Designing a minibinder against a DUF4303 protein

The target is the DUF4303 domain-containing protein from Actinomycetes bacterium.

Target sequence: MIHDNPLLGPEWDALAEALALVMTQTKKHDTFCITTYGRRYNLSPNTSPYFQGFRDGHGELFIEAAANLICNPPLTDEEFAMMEFLSWDKPALSPEEFKDEDRLAEANDRPNFERRFDDSVDPKDIAEFILQTMVVVYGLTEDDFFNFGNETTSNRVEALGKLGRLKYSEGNPWRQIFAMPGKHLDMLK

Starting binder sequence: MRKFFFENDAVMRSYVSFMFKKFKAYGIDITKEEIKEMFQSEDPEELFKLVQELLQEKIDEEEQ

In silico complex, binder last:
């Protein structure tokens, strides 16, 4: 299900609302980042899927979703097909090609899945699209952990554990991915 | 040390590719190699500030 998935329980409703806020607050020239800490991926932001995106000066939102340069264990051929079914544009390499270390440099121009939305698209629809990707392709669950926000608006939303509760925090979520991996996990006990 | 900021080469490469597309979309003429060198600075906060300054210049140009 791409939009308004009725199989997502009320705990996902709170996450969807928070993602919709992030999409609404990502203004022209702003960037957002969504970090996950999936049990499937050993609870590591370095191997768990993530989303990153920016809105350009014309209002178009460009979004990337992690592929097999990042995800470990890697996404399967079926999961790549699911990404296409959801209308993501494919990365430069197939799942088989990502396994070939001699080919990894070829991914540098398009390492991830991509999707664009013009400024007429409802932020709630974009948020539901991202959430459906998390569940349907990446296999994330309500027991996993999420952190996301916007760079220039200084809004940051942390979604912790089994989440009907979210808090906004100030700061650049990109620094949390890259500088202090795992600290959010300690907060979730 | 850049290792703390980019503990995973794959994450760094994904981020460099993303930032290249962002800079290109805003008309900032910078190469991936230059982006990588900028992100290998000793201070991630200084890097973040530099990136925001470059983007703010393009925002200011587009507001006319």

All structures here are computed, and the binding effects drawn from them are predictions that no experiment has checked.

What happens when the starting binder receives Phe4Trp, Tyr15Leu and Phe18Lys?

Prediction: It is expected to bind far worse and cannot be placed reliably on the target. Originally, binder Phe4 touches target Met180, while on the binder's first helix Tyr15 meets target Trp174 and Phe178, and Phe18 nestles among target Thr31, Gln52, Gly53, Phe54, Phe62 and Glu64. Replacing that ring with a charge is a likely cost, though the mutations cannot be separated. The start remains the working design.

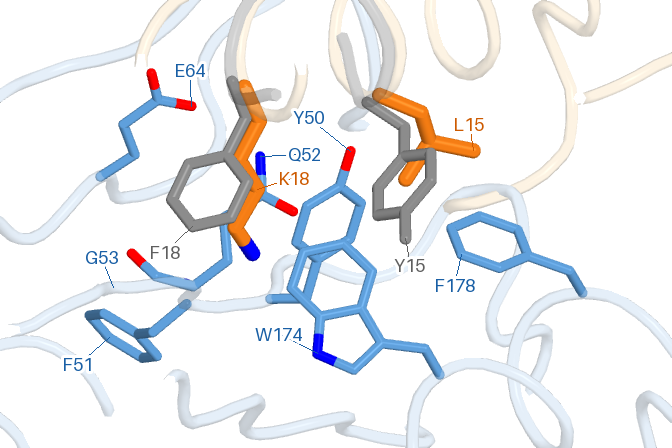
Phe18Lys and Tyr15Leu are overlaid on the earlier pose, with old side chains gray, new ones orange and target residues, including Gln52, Glu64 and Trp174, blue. Throughout, dashed lines are the polar contacts of just the one model drawn; the text counts only contacts that most of the models share.

How does a variant with Phe6Tyr, Glu7Tyr and Ile59Met compare?

Prediction: It is about level by the score and is not kept. In the binder's opening loop, Tyr6 gains a backbone hydrogen bond to target Asn46, while Tyr7 only grazes the surface. The binder shifts, its Asn8 loses a bond to Asn46, and Met59 has less contact with target His29 than isoleucine had. Gains and losses may cancel.

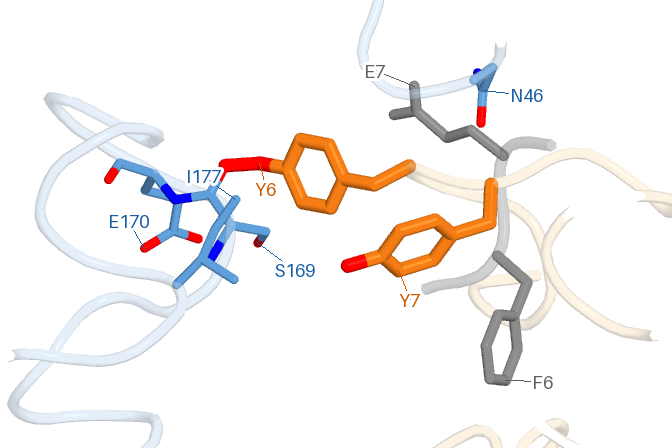
Phe6Tyr and Glu7Tyr appear near target Asn46 and Ile177, with the old binder overlaid on the new pose.

What do Phe18Ile, Glu45Phe and Gln52Met do to the binder?

Prediction: Modelled affinity falls sharply, and no dependable complex emerges. Branched isoleucine probably cannot cover the surface that the flat Phe18 ring does. On the binder's third helix, the other mutations remove the groups that form a salt bridge with target Arg175 and a hydrogen bond with target Glu151.

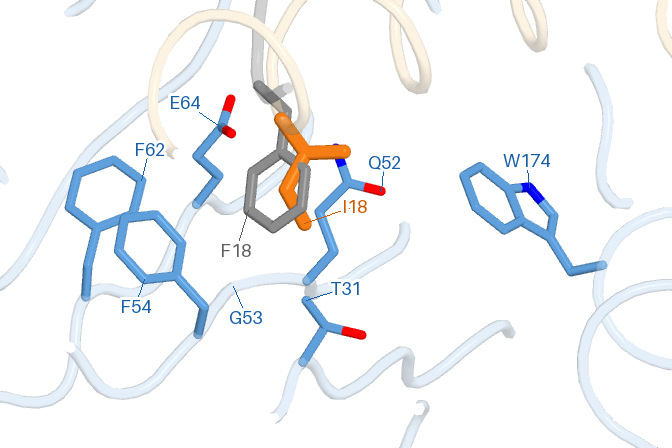
Phe18Ile is shown among target Thr31, Gln52, Phe54 and Phe62.

What follows from Phe5Gln, Lys21Leu and Tyr26Arg?

Prediction: The variant is far inferior by the score, and its placement is uncertain. In the working design, Lys21 pairs with target Glu64 and Glu114, Phe5 rests on target Phe178, and Tyr26 bonds to the target backbone at His29 and Arg55. Leucine cannot complement the acidic pair, which plausibly contributes.

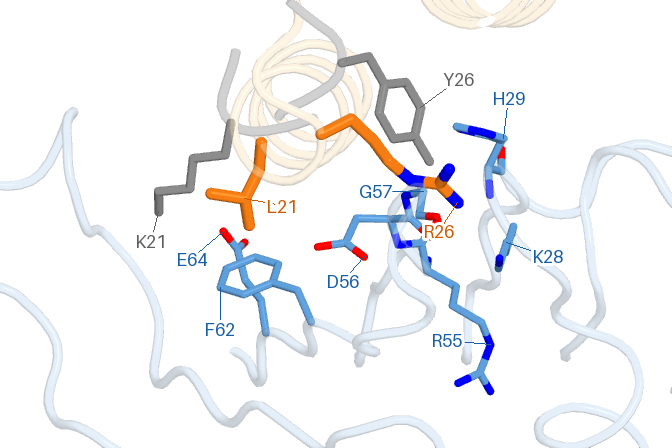
Lys21Leu and Tyr26Arg are laid onto the earlier pose beside target His29, Arg55, Phe62 and Glu64.

How do Phe5Trp, Ala10Phe and Ser17Asn fare?

Prediction: The binder is expected to bind much worse, with no trustworthy arrangement to inspect. On its first helix, Ala10 had sat against target Leu69, and Ser17 had touched target Pro111 while bonding to the backbone of target Asn108. Every replacement is larger, so crowding is a reasonable guess.

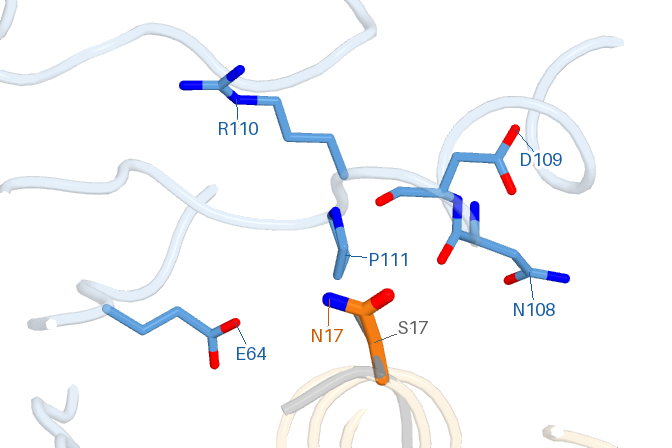
Ser17Asn is drawn with target Asn108, Asp109 and Pro111.

What is the effect of Phe4Lys, Phe5Tyr and Lys22His?

Prediction: Computed affinity rises, and this becomes the working design. On the first helix, His22 gives up lysine's hydrogen bond to target Thr31 and salt bridge to target Glu151, and lies against target Thr31 and Phe54. Binder Lys21 now reaches Phe54 too. A compact ring may suit this aromatic patch, but both mutated loop residues lose their contacts, so the gain is only partly explained.

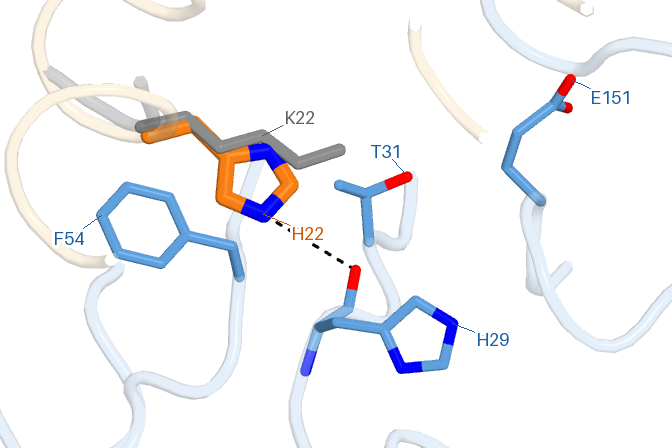
Lys22His appears with target His29, Thr31, Phe54 and Glu151.

How does the working design respond to Ser14Val, Tyr15Phe and Val51Met?

Prediction: Its expected affinity falls steeply, leaving no credible bound structure. Valine lacks the hydroxyl through which binder Ser14 bonds to target Tyr50, Gln52 and Asn112. Phe15 retains an aromatic ring, and binder Val51 had no lasting target contact. Losing the serine's bonds could matter, but this variant does not isolate that loss.

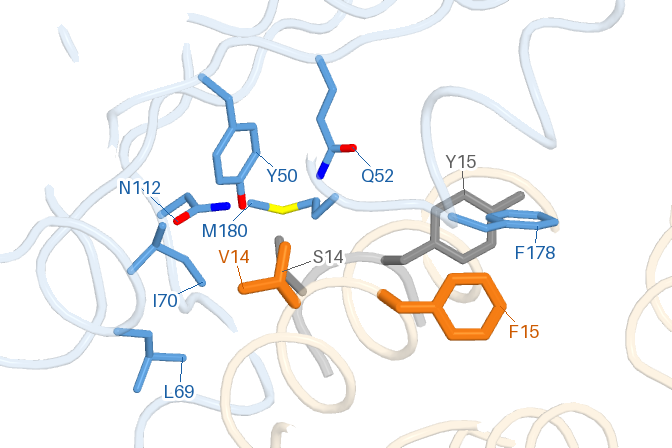
Ser14Val and Tyr15Phe are shown near target Tyr50, Gln52, Asn112 and Phe178.

What comes of Asn8Lys, Val11Leu and Phe18His?

Prediction: The variant is predicted to bind far worse, and its position is unresolved. Beforehand, binder Asn8 touches target Asn46 and binder Val11 touches target Ile70. Histidine keeps a ring at binder position 18 but is smaller and more polar. Together with the lysine and isoleucine results, this suggests a preference for phenylalanine, although other mutations accompany each substitution.

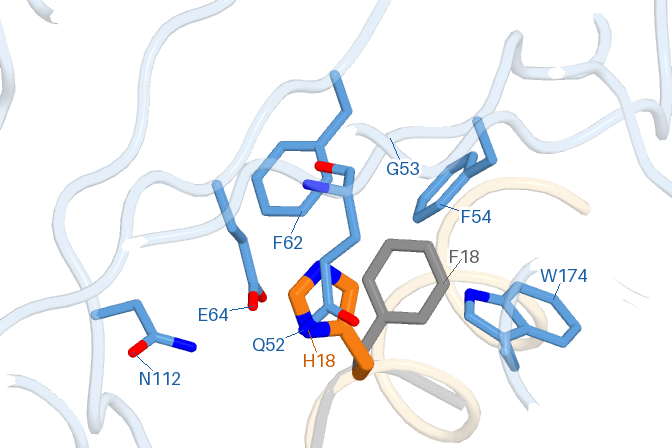
Phe18His is superimposed on the earlier pose among target Gln52, Phe54, Phe62 and Glu64.

Where do Ser14Glu, His22Met and Glu45Trp leave the binder?

Prediction: It is much inferior by the score, with no convincing fit. Glutamate puts a longer, charged group where Ser14 meets target Tyr50, Gln52 and Asn112, possibly overfilling the site. Met22 also removes the ring beside target Phe54. Binder Glu45 has no persistent contact to lose in this working design.

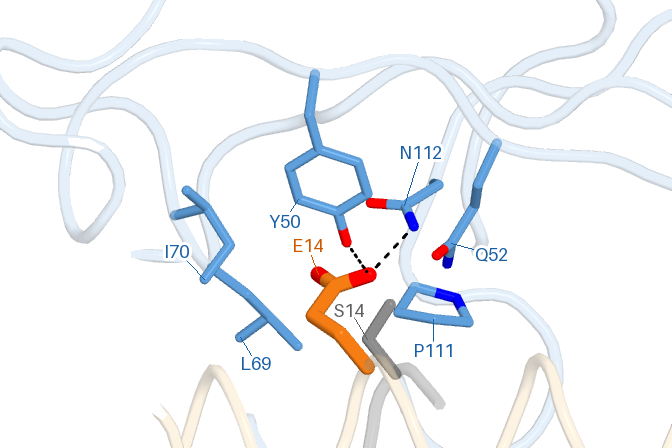
Ser14Glu is drawn among target Tyr50, Gln52, Ile70 and Asn112.

What changes with Val11Gln, Leu47Ala and Phe48Asp?

Prediction: The variant is superior by the score and becomes the working design. Binder position 11 trades nonpolar contact with target Ile70 for a hydrogen bond to target Asn46, a natural partner for glutamine's amide. That may help, but credit is uncertain. On the third helix, neither Ala47 nor Asp48 holds a target contact here, and Phe48's packing against target Trp174 and Phe178 is gone.

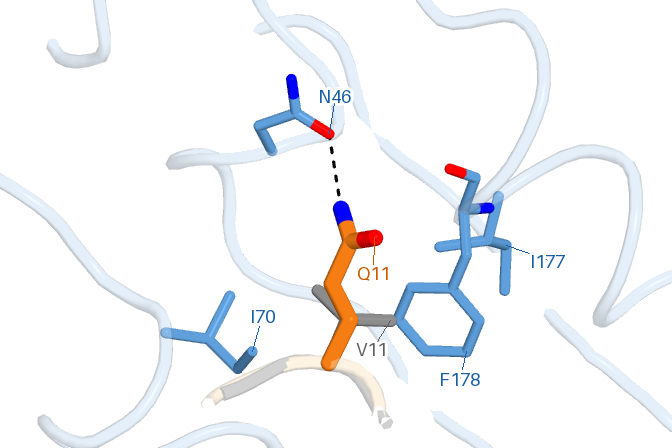
Val11Gln appears beside target Asn46, Ile70 and Phe178.

How do Ala10Asn, Glu45Asp and Gln52Arg affect the binder?

Prediction: It is predicted to bind better, and all three mutations carry forward. Asn10 stays against target Leu69 and adds a hydrogen bond to its backbone. On the third helix, Asp45 forms a salt bridge with target Arg175 and Arg52 forms one with target Glu151, where their predecessors made little or no contact. Each new polar pairing could contribute.

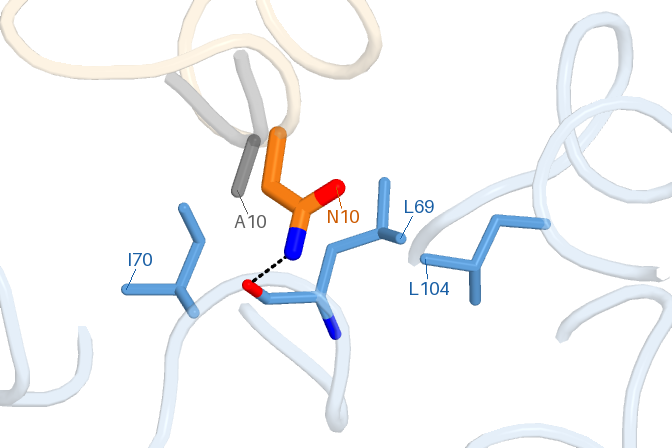
Ala10Asn is shown with target Leu69, Ile70 and Leu104.

What results from Tyr26Ala, Met38Ile and Glu62Leu?

Prediction: Expected affinity rises, making this the working design. Ala26 surrenders tyrosine's bonds to the target backbone but still touches target His29. Near the binder's end, Leu62 settles against target Lys28 and His29, which glutamate scarcely reached, and binder His22 gains a bond to the His29 backbone. A closer fit here may outweigh the losses, which include binder Arg52's salt bridge. Ile38 does not engage the target.

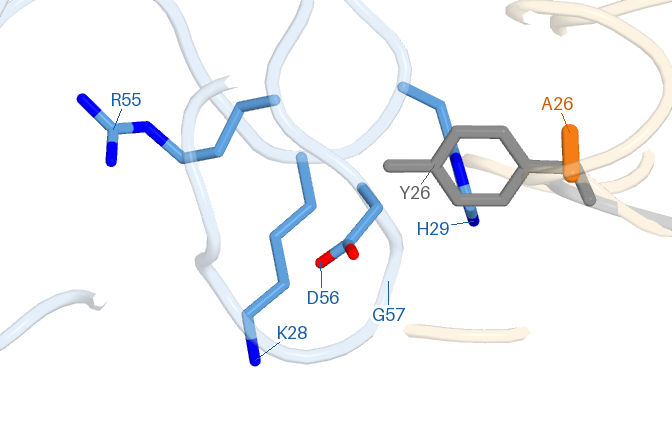
Tyr26Ala is drawn near target Lys28, His29, Arg55 and Asp56.

How does the combination of Glu7Asp, Lys32Gln and Phe39Leu perform?

Prediction: It is inferior by the score. On the second helix, Gln32 preserves a bond to the backbone of target Asn108 but loses the salt bridge to target Asp109, a plausible cost. Binder Asp7 gains a hydrogen bond to target Asn46, and Leu39 stays out of contact. The binder also moves, losing interactions with target Trp174, His29 and Arg175.

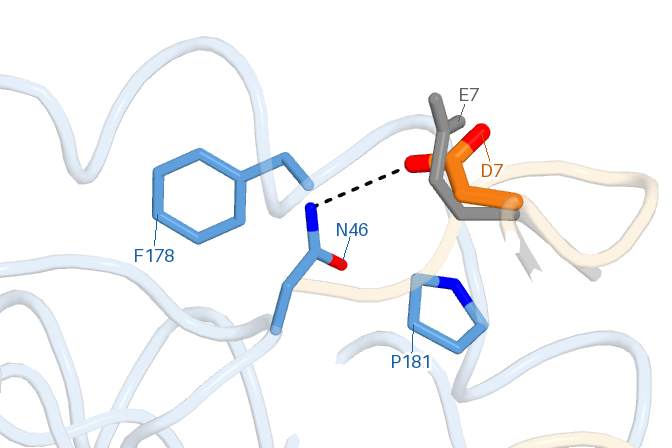
Glu7Asp appears with target Asn46, Phe178 and Pro181.

What happens with Arg13Lys, Val51Met and Glu61Lys?

Prediction: Modelled affinity falls. Binder Arg13 lies against target Leu69 and Leu104, whereas lysine only brushes this region, suggesting that arginine's broad end matters beyond its charge. Binder positions 51 and 61 show no regular target contact before or after, but the pose changes and binder Asp45 and Asp48 lose their salt bridges to target Arg175.

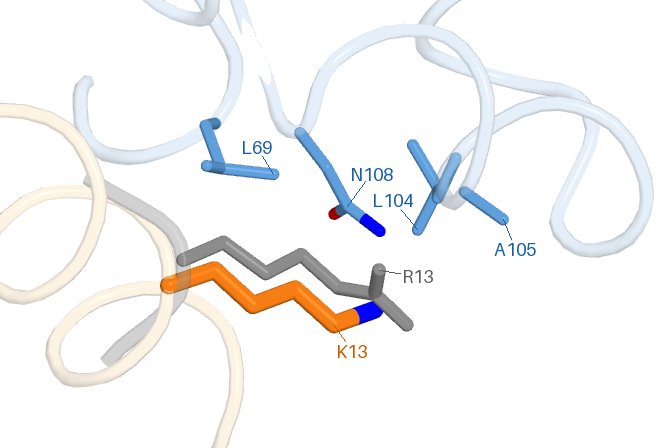
Arg13Lys is shown beside target Leu69, Leu104 and Asn108.

What do Met12Ser, Ser14Val and Tyr15Phe produce together?

Prediction: Computed affinity is essentially unchanged, and the working design stays. Val14 exchanges serine's hydrogen bonds for packing against target Tyr50, Leu69, Ile70 and Pro111. Phe15 still meets target Trp174 and Phe178, and binder position 12 remains unengaged. Both hydroxyls thus seem dispensable here, so the earlier drop with this pair may reflect Val51Met or the different surrounding sequence.

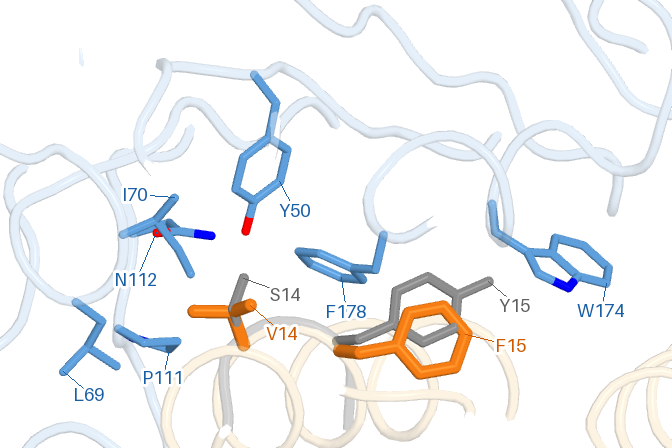
Ser14Val and Tyr15Phe are drawn with target Tyr50, Ile70, Trp174 and Phe178.

How does a variant carrying Asp9Glu, Ser14Val and Val51Met fare?

Prediction: It is expected to bind far worse. Val14 again finds nonpolar partners, but the binder is displaced, separating its Tyr15 from target Trp174, Ala26 from target His29 and Lys32 from target Asn108. Neither Glu9 nor Met51 holds onto the target. Every variant containing Val51Met loses ground, so methionine may disturb the binder's own packing, although the contacts cannot establish this.

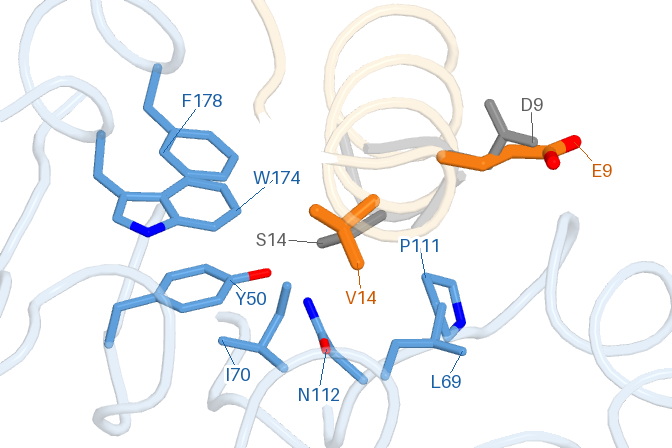
Ser14Val and Asp9Glu appear with target Leu69, Ile70, Pro111 and Trp174.

What is the outcome of Glu7Asp, Ala25Pro and Asp48Leu?

Prediction: Expected affinity falls greatly, and the complex is no longer well defined. Binder Ala25 had touched target Phe54 from the first helix, which proline could distort. Leucine also cannot reproduce Asp48's hydrogen bond to target Asn172 or salt bridge to target Arg175. The share due to shortening binder Glu7, beside target Asn46, is unknown.

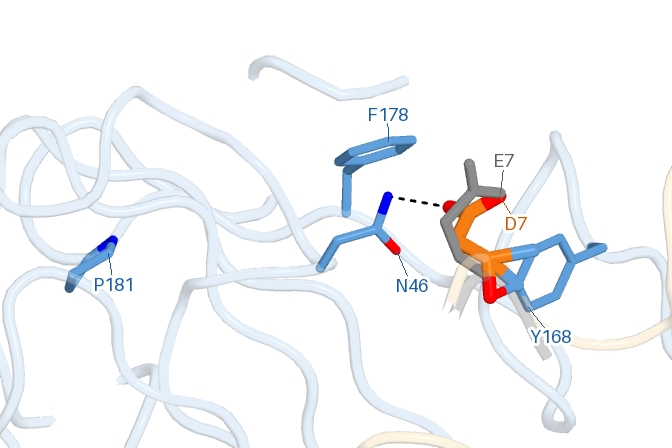
Glu7Asp is shown near target Asn46, Tyr168 and Phe178.

What follows from Gln11Arg, Lys32Ile and Leu55Ile?

Prediction: The variant is predicted to bind worse. Arg11 exchanges the bond to target Asn46 for one to the backbone of target Pro45, and Ile55 gains packing on target His29. However, Ile32 loses lysine's links to target Asn108 and Asp109, and the binder shifts, taking Tyr15 off target Trp174. Both replacements of Lys32 accompany a decline, suggesting that its charge is useful.

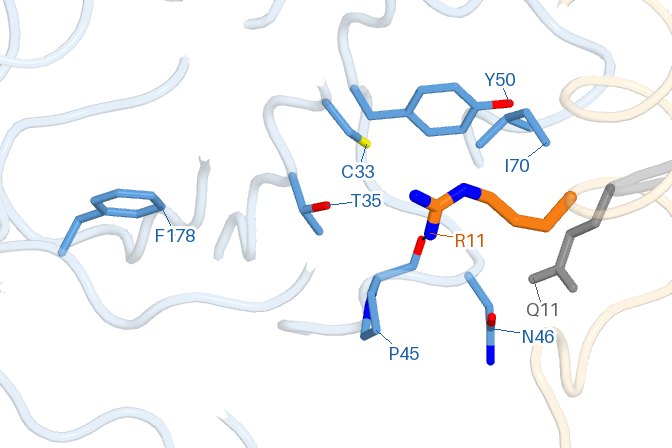
Gln11Arg is drawn among target Pro45, Asn46, Tyr50 and Ile70.

The best design overall is far superior to the start by the score and has a confidently modelled interface. It carries Phe4Lys, Phe5Tyr, Ala10Asn, Val11Gln, Lys22His, Tyr26Ala, Met38Ile, Glu45Asp, Leu47Ala, Phe48Asp, Gln52Arg and Glu62Leu.

Final binder sequence: MRKKYFENDNQMRSYVSFMFKHFKAAGIDITKEEIKEIFQSEDPDEADKLVRELLQEKIDELEQ

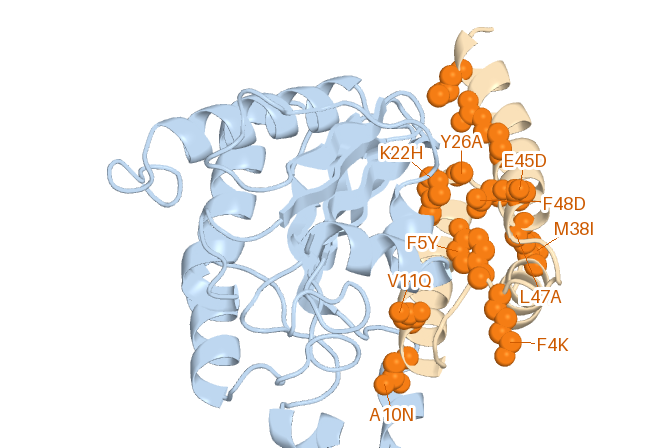
The final complex shows the target in pale blue, the binder in pale orange and side chains that differ from the start as orange spheres.

The predictions favor a binder whose first helix carries the interface, with Phe18 and His22 against target Thr31 and Phe54, a positive Lys21 beside target Glu64 and Glu114, and Arg13 across target Leu69 and Leu104. They favor an aromatic ring at binder position 15 for target Trp174 and Phe178, small residues at 14 and 17, and hydrogen-bonding amides at 10 and 11. Around this core, the preferred binder offers Lys32 to target Asp109, acidic residues at 45 and 48 to target Arg175, and nonpolar Ala26 and Leu62 to target His29.

The same predictions argue against replacing binder Phe18, removing the positive charges at 21 or 32, or introducing glutamate at 14, proline at 25 or methionine at 51. Because the mutations always come in groups, each of these single-position preferences remains an inference.